Scientist: The target is a bacteriophage protein from Mycobacteroides.

Target sequence: MAMLSIATDRNGVLQMNDDIHYTKQIQDCVLAALDIIRTHHDADPDDATFEAQRWTAQSKFDYYIAKYGVSDMMVGFEDLAVTLLKSLCELRGMDLPAMIKLVQQHVQAQPARD

Starting minibinder sequence: PTLREAFKEFYSALADLISFLIDAEEESGGIDPFSPDNPASDTPEFERILSRFVRALLVFFKALRRWLRENS

Modelled complex:
Amino acid sequence: MAMLSIATDRNGVLQMNDDIHYTKQIQDCVLAALDIIRTHHDADPDDATFEAQRWTAQSKFDYYIAKYGVSDMMVGFEDLAVTLLKSLCELRGMDLPAMIKLVQQHVQAQPARD
Amino acid sequence: PTLREAFKEFYSALADLISFLIDAEEESGGIDPFSPDNPASDTPEFERILSRFVRALLVFFKALRRWLRENS
């Protein structure tokens, strides 16, 4: 619980996307996407109820798609990812365009052909 | 790639990143996984997970925006 609260600070997530006008439905879709991923993460293959846990994650995905629609849920997943990436940029002390360029440069510098 | 194909890779990469961050907090005894004080933040495994995530996000973003234009 506390780990997801740190990664998913609801007020922090909303504030980090000040350049995008969020509706309540998009905010709900971001939280729904987190709920799906948390459920997927919590499924333990060594647990006797593992298949039920996996089915629960799939059922949540289907439920949220039916509730909010495919388009808004996909935007919710995208906005979750952008928010997470912005938080990680703060960890490394760089802005988002610089982070993307660094990753591209790293891929291009792979030594196997250099 | 189709939106479905791009989302599958994107979801996998996003889920792996979130799982890594959750594990990093647990293994450090509660250090915020976004903090530079968390030892996981400066590891080759994190670099690989982050690189995969960024690439998958960019592919998915492009596919999603294309799909929305064609279906709006």

Colleague: All structures and binding outcomes here are computed predictions of the interface, with no experiments behind them.

Scientist: Could the replacement F7M boost the binder's affinity for the target?

Colleague: No, it is predicted to reduce binding sharply. Phe7, on the binder's first helix, rests against the target's Phe61, Met74 and Phe77. With methionine there, the binder cannot be placed reliably. A flexible chain is probably a poor substitute for a flat ring among those aromatic neighbours. The starting design remains the reference, meaning the best so far.

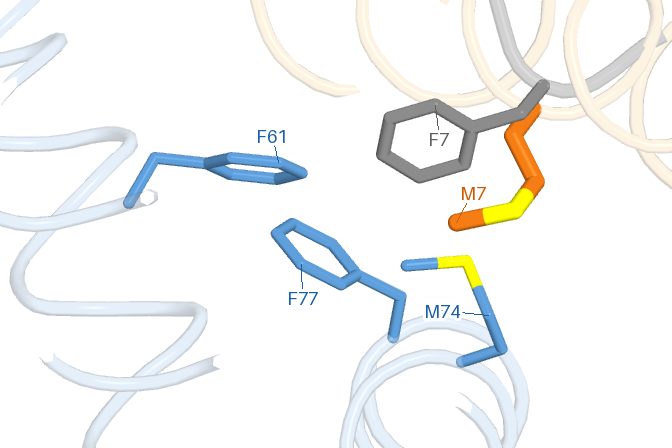
F7M laid onto the earlier design's pose, with the old side chain gray, the new one orange, and target Phe61, Met74 and Phe77 blue. The close-ups each come from a single predicted structure, whose polar contacts are dashed; a bond that most other predictions lack is treated as absent in the text.

Scientist: Following E26D, how does the binder compare with the reference?

Colleague: It is predicted to bind better, so E26D is carried forward. This first-helix replacement shortens the side chain and keeps its negative charge. Neither Glu26 nor Asp26 touches the target consistently, so the contacts don't explain the gain.

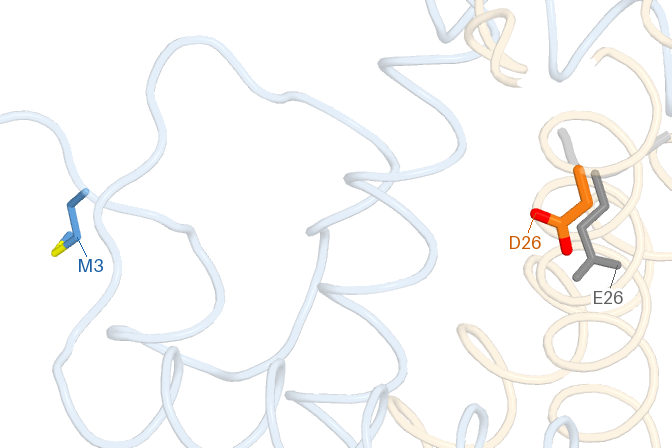
E26D, with target Met3.

Scientist: Is the F34L version a better binder than the reference?

Colleague: No, it is predicted to be a far poorer one. Phe34, in the binder's loop, lies against the target's Leu84, Ser87 and Leu88, and the leucine variant has no dependable bound arrangement. Leucine is hydrophobic but smaller, and this particular design may be unable to spare the ring's surface. Phe34 stays.

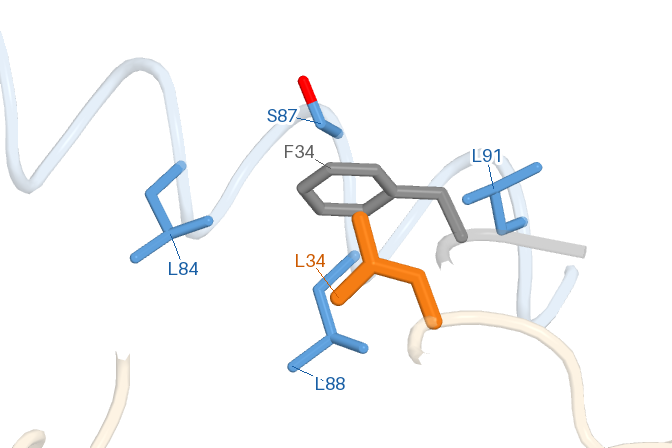
F34L, with target Leu84, Ser87, Leu88 and Leu91.

Scientist: Is F7Y worth synthesizing if my goal is tighter binding?

Colleague: No, it is expected to bind far worse, and no convincing complex emerges. Tyrosine keeps the ring that meets the target's Phe61, Met74 and Phe77, but adds a hydroxyl that may crowd the site or be buried without a partner. Together with F7M, this suggests a need for both the shape and the nonpolar character of Phe7, which is retained.

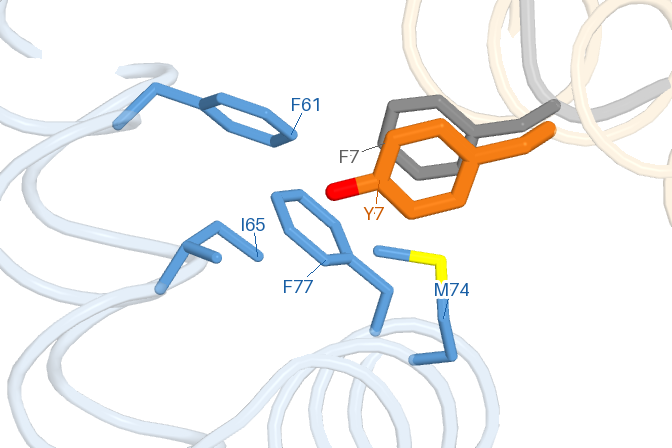
F7Y laid onto the earlier design's pose, with target Phe61, Ile65, Met74 and Phe77.

Scientist: Does L57I make the association with the target less stable?

Colleague: Yes, the modelled association becomes much less stable. Leu57, on the binder's second helix, sits against the target's Ala81, whereas the isoleucine variant has no clear placement. Isoleucine is the same size but branches closer to the backbone, which may fit badly where the helices approach each other. Leu57 stays.

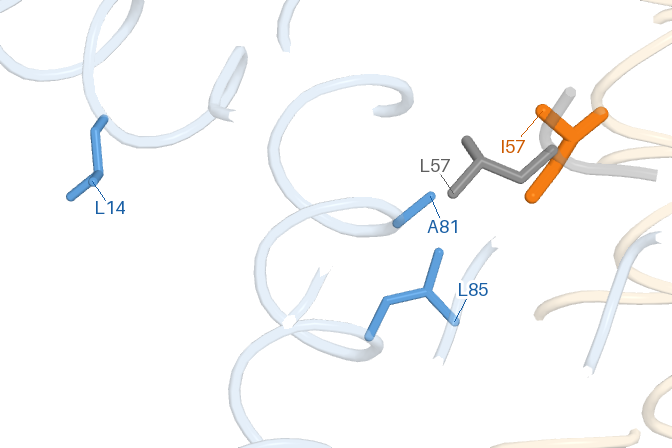
L57I, with target Leu14, Ala81 and Leu85.

Scientist: Does the binder with F61R hold the target more tightly than the reference does?

Colleague: Yes, more tightly in the prediction. The binder's Phe61, on the second helix, sets a nonpolar ring against the target's acidic Glu78. Arginine preserves that contact and adds a salt bridge, and the charge pairing plausibly accounts for the gain. The binder's Trp67 also picks up contact with the target's Val70. The reference is now E26D+F61R.

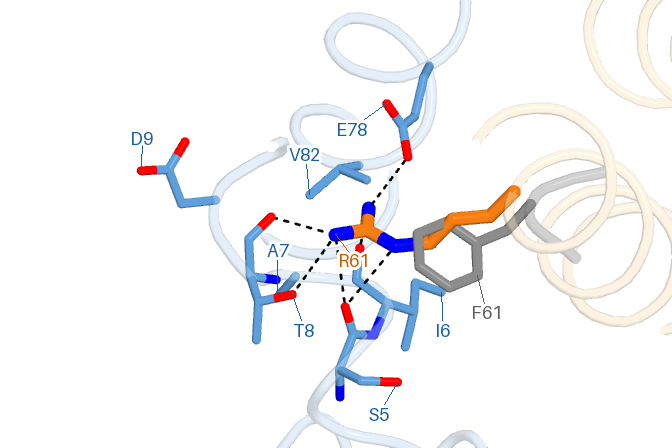
F61R, with target Glu78, Val82 and the stretch from Ser5 to Asp9.

Scientist: Could I22K strengthen binding?

Colleague: No, predicted binding falls steeply. In the reference, Ile22 on the first helix leans on the target's Arg38 and His41. The lysine variant gives no trustworthy complex to inspect, but losing a compact hydrophobic group and bringing a positive charge near Arg38 could both hurt. Ile22 is kept.

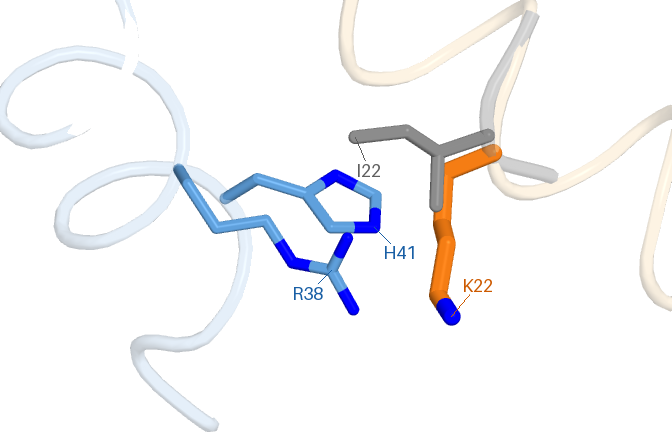
I22K laid onto the earlier design's pose, with target Arg38 and His41.

Scientist: With S19D, how does binding compare with the reference?

Colleague: It is predicted to be worse, so Ser19 stays. Serine and aspartate at this first-helix position both touch the target's His41 and hydrogen bond to it. Elsewhere, the binder's Leu14 loses the target's Ala81, and the target's Leu84 trades the binder's Ile18 for Leu17. The larger, charged side chain may disturb the helix's seating even though the hydrogen bond survives.

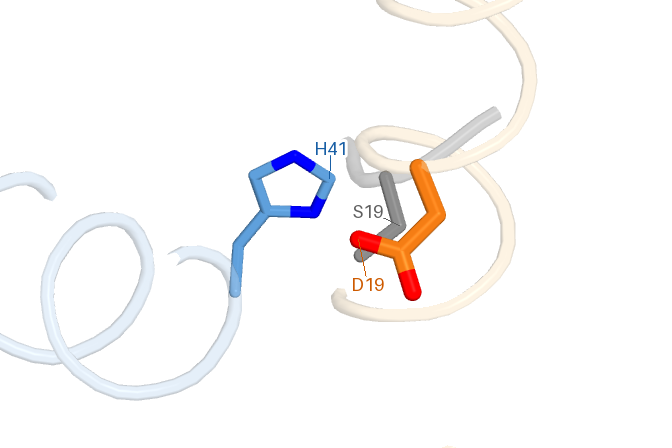
S19D, with target His41.

Scientist: Does Y11N make a better binder than the reference?

Colleague: No, a much poorer one by prediction, with no well-defined binding arrangement. Tyr11, on the first helix, covers the target's Ile36, Ile37 and Phe77 and hydrogen bonds to its His40. Asparagine can form hydrogen bonds too, but is probably too short and polar to replace the ring on that hydrophobic patch. Tyr11 remains.

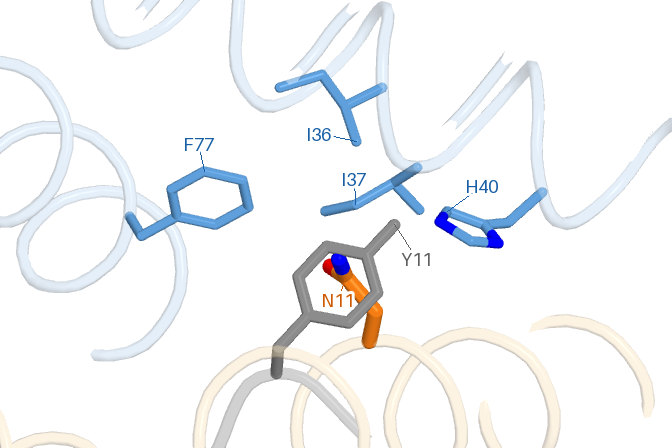
Y11N, with target Ile36, Ile37, His40 and Phe77.

Scientist: Would F34Y be worth making for tighter binding?

Colleague: Probably not, as predicted binding looks unchanged. Like Phe34 in the current reference, tyrosine contacts the target's Leu84, Ser87, Leu88 and Leu91. It also reaches the target's Met3 and hydrogen bonds to its backbone, while the binder's Leu17 and Leu21 gain contact with Leu84. The new bond may only repay the cost of taking the hydroxyl out of water. The reference keeps Phe34.

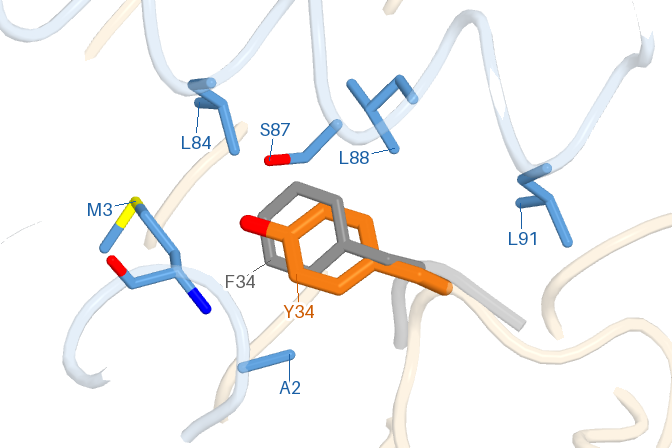
F34Y, with target Ala2, Met3, Leu84, Ser87, Leu88 and Leu91.

Scientist: Does L68H destabilize the complex?

Colleague: No, computed stability is about the same. Leu68, near the end of the second helix, only grazes the target's Ser71 and Val75. Histidine makes a hydrogen bond to Ser71, but the binder's Arg65 loses its salt bridge to the target's Glu78, and its Trp67 leaves the target's Val70. These changes may cancel, and the replacement isn't adopted.

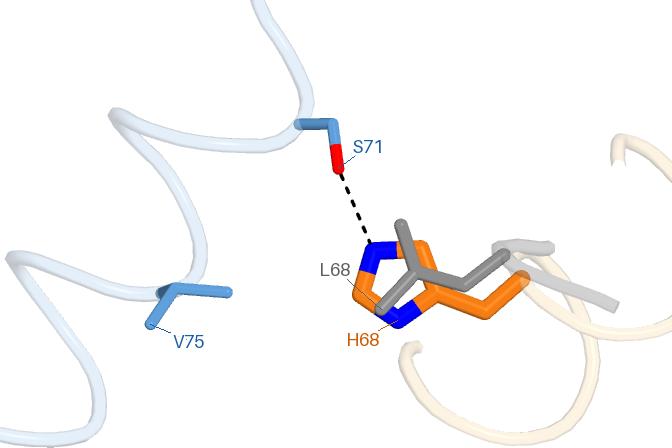
L68H, with target Ser71 and Val75.

Scientist: Does the S51I variant bind more tightly than the reference?

Colleague: No, it is modelled to bind about as tightly. On the second helix, Ser51 and Ile51 alike just brush the target's Val103 and His106, so the added hydrophobic bulk seems to find little to bury against. The binder's Phe46 also loses contact with the target's Leu88. Ser51 stays.

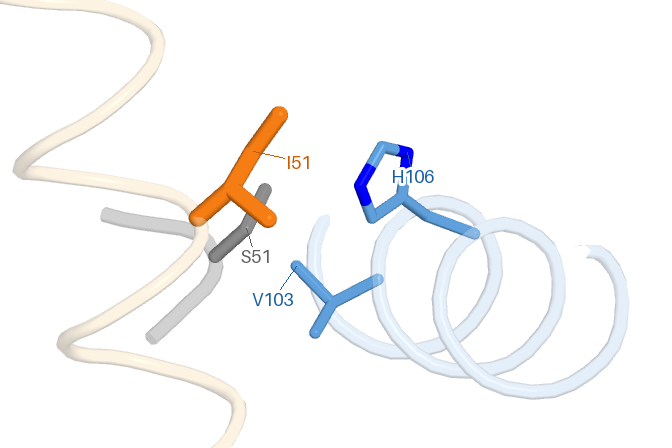
S51I, with target Val103 and His106.

Scientist: Could A15F raise the binder's affinity?

Colleague: Yes, it is predicted to. Ala15, on the first helix, hardly reaches the target's Ile37, while phenylalanine extends to its His40 and His41. A broad ring suits histidine side chains and probably fills space that alanine leaves open. The binder's Leu17 and Leu68 also gain contact with the target's Leu84 and Ser71, respectively. The binder's Ser19 stops resting against His41 but keeps its hydrogen bond. The reference becomes E26D+F61R+A15F.

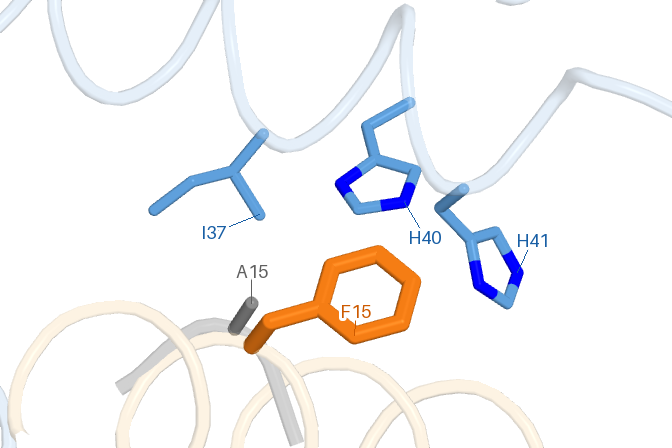
A15F, with target Ile37, His40 and His41.

Scientist: Following F34L on this reference, how does binding compare?

Colleague: It is predicted to be comparable, so Phe34 is retained. Leucine holds on to the target's Leu84, Leu88 and Leu91 but not Ser87, and the binder's Leu14 loses the target's Ala81. The same replacement is very costly in the earlier trial, before F61R and A15F. Perhaps added support elsewhere makes the loop's ring dispensable, though neither replacement can be credited individually.

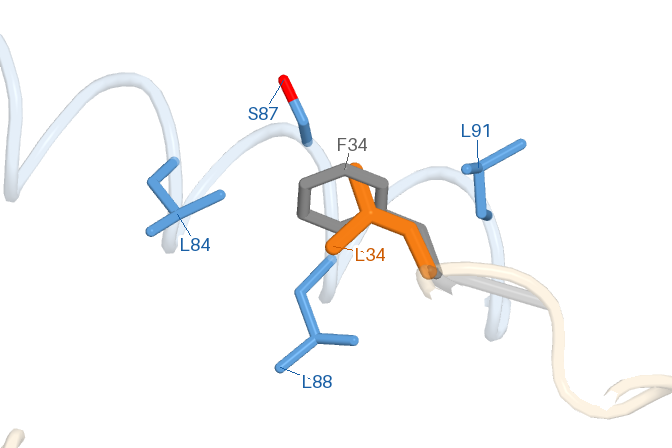
F34L, with target Leu84, Ser87, Leu88 and Leu91.

Scientist: Is the L50E version a better binder than the reference?

Colleague: No, the predictions put them on par. Leu50, on the second helix, touches the target's Met99. Glutamate instead lies along the target's Leu88 and Arg92, forming a salt bridge with the arginine. The target's Leu91 gains the binder's Pro36, Ser41 and Phe46 but loses Phe34, and the binder's Val54 parts from the target's Leu85. This looks like an even exchange of interactions, and Leu50 stays.

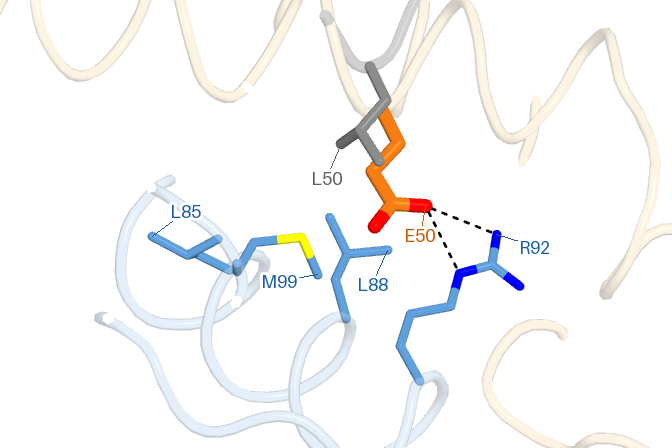
L50E, with target Leu85, Leu88, Arg92 and Met99.

Scientist: Is F15S worth synthesizing for tighter binding?

Colleague: No, it is expected to bind worse. Serine gives up the ring's contacts with the target's His40 and His41 and, like alanine, only skims Ile37. The binder's Ser19 settles back against His41, and its Leu68 loses the target's Ser71. This near reversal of A15F supports the idea that the position benefits from a side chain large enough to reach the histidines. Phe15 is kept.

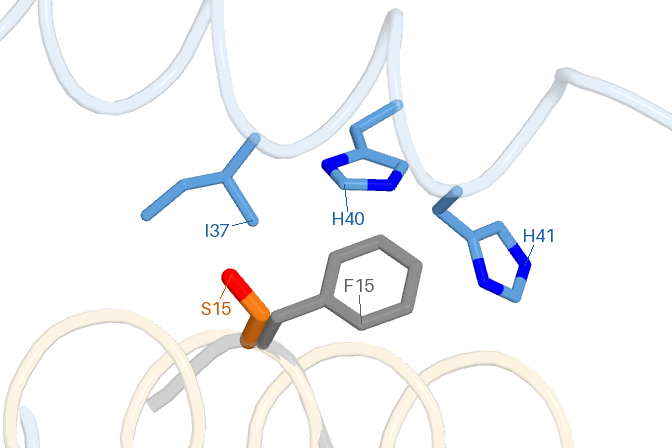
F15S, with target Ile37, His40 and His41.

Scientist: With Phe15 in place, does S51I make the association less stable?

Colleague: No, predicted stability is again about level. Ser51 lightly touches the target's Val103 and His106, and isoleucine makes no lasting contact at all, although the binder's Leu17 gains the target's Leu88. Position 51 appears peripheral in both backgrounds, and the reference is unchanged.

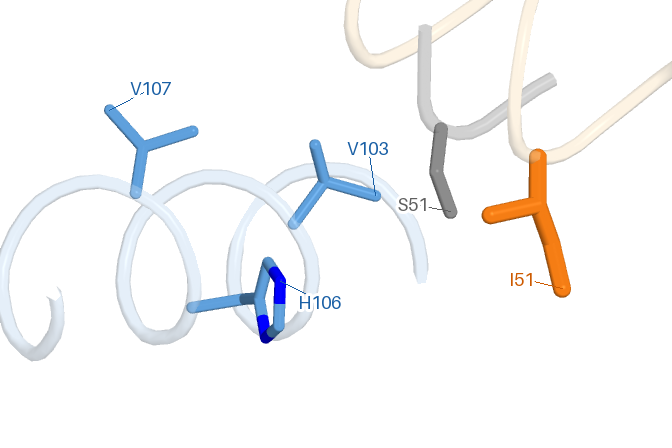
S51I, with target Val103, His106 and Val107.

Scientist: Which design is best overall?

Colleague: It is E26D+F61R+A15F, which ranks far above the starting design in predicted binding and has a confidently modelled interface.

Its sequence: PTLREAFKEFYSALFDLISFLIDAEDESGGIDPFSPDNPASDTPEFERILSRFVRALLVFRKALRRWLRENS

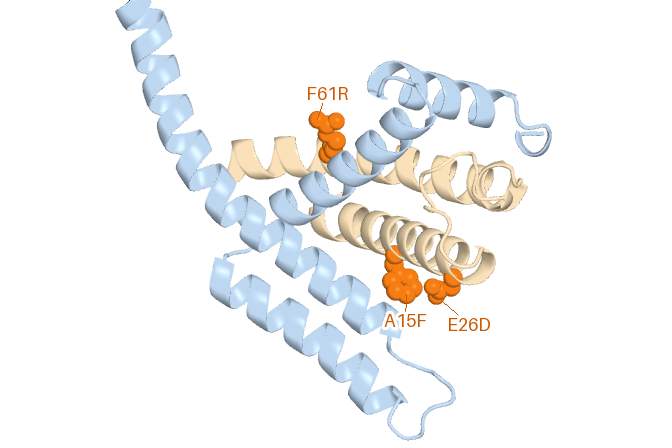
The whole final complex, with the target pale blue, the binder pale orange, and the side chains changed by E26D+F61R+A15F as orange spheres.

Scientist: What does this target want from a binder?

Colleague: The predictions favor a closely fitted hydrophobic core. On the binder's first helix, that means phenylalanine at 7 against the target's Phe61, Met74 and Phe77, and tyrosine at 11 over Ile36 and Ile37, bonded to His40. The binder's Phe10, Leu14, Leu17 and Ile18 continue that face. Around the target's His40 and His41, they favor a large ring at binder position 15, a small neutral hydrogen-bonding residue at 19 and a hydrophobic one at 22.

On the second helix, they favor leucine at 57 against the target's Ala81, among the binder's nonpolar Phe53, Val54, Phe60 and Leu64. Arginine at 61 suits the target's Glu78, which also pairs with the binder's Arg65. In the loop, an aromatic residue at 34 is the safer cover for the target's Leu84, Leu88 and Leu91, since leucine is tolerated only in the later background. Aspartate is preferred to glutamate at 26 for reasons the contacts don't show.

The predictions argue against methionine or tyrosine at 7, asparagine at 11, small residues at 15, aspartate at 19, lysine at 22 and isoleucine at 57, so even conservative replacements can be costly in the core. The extra polar bonds tried at 34, 50 and 68, and the added bulk at 51, bring no predicted gain.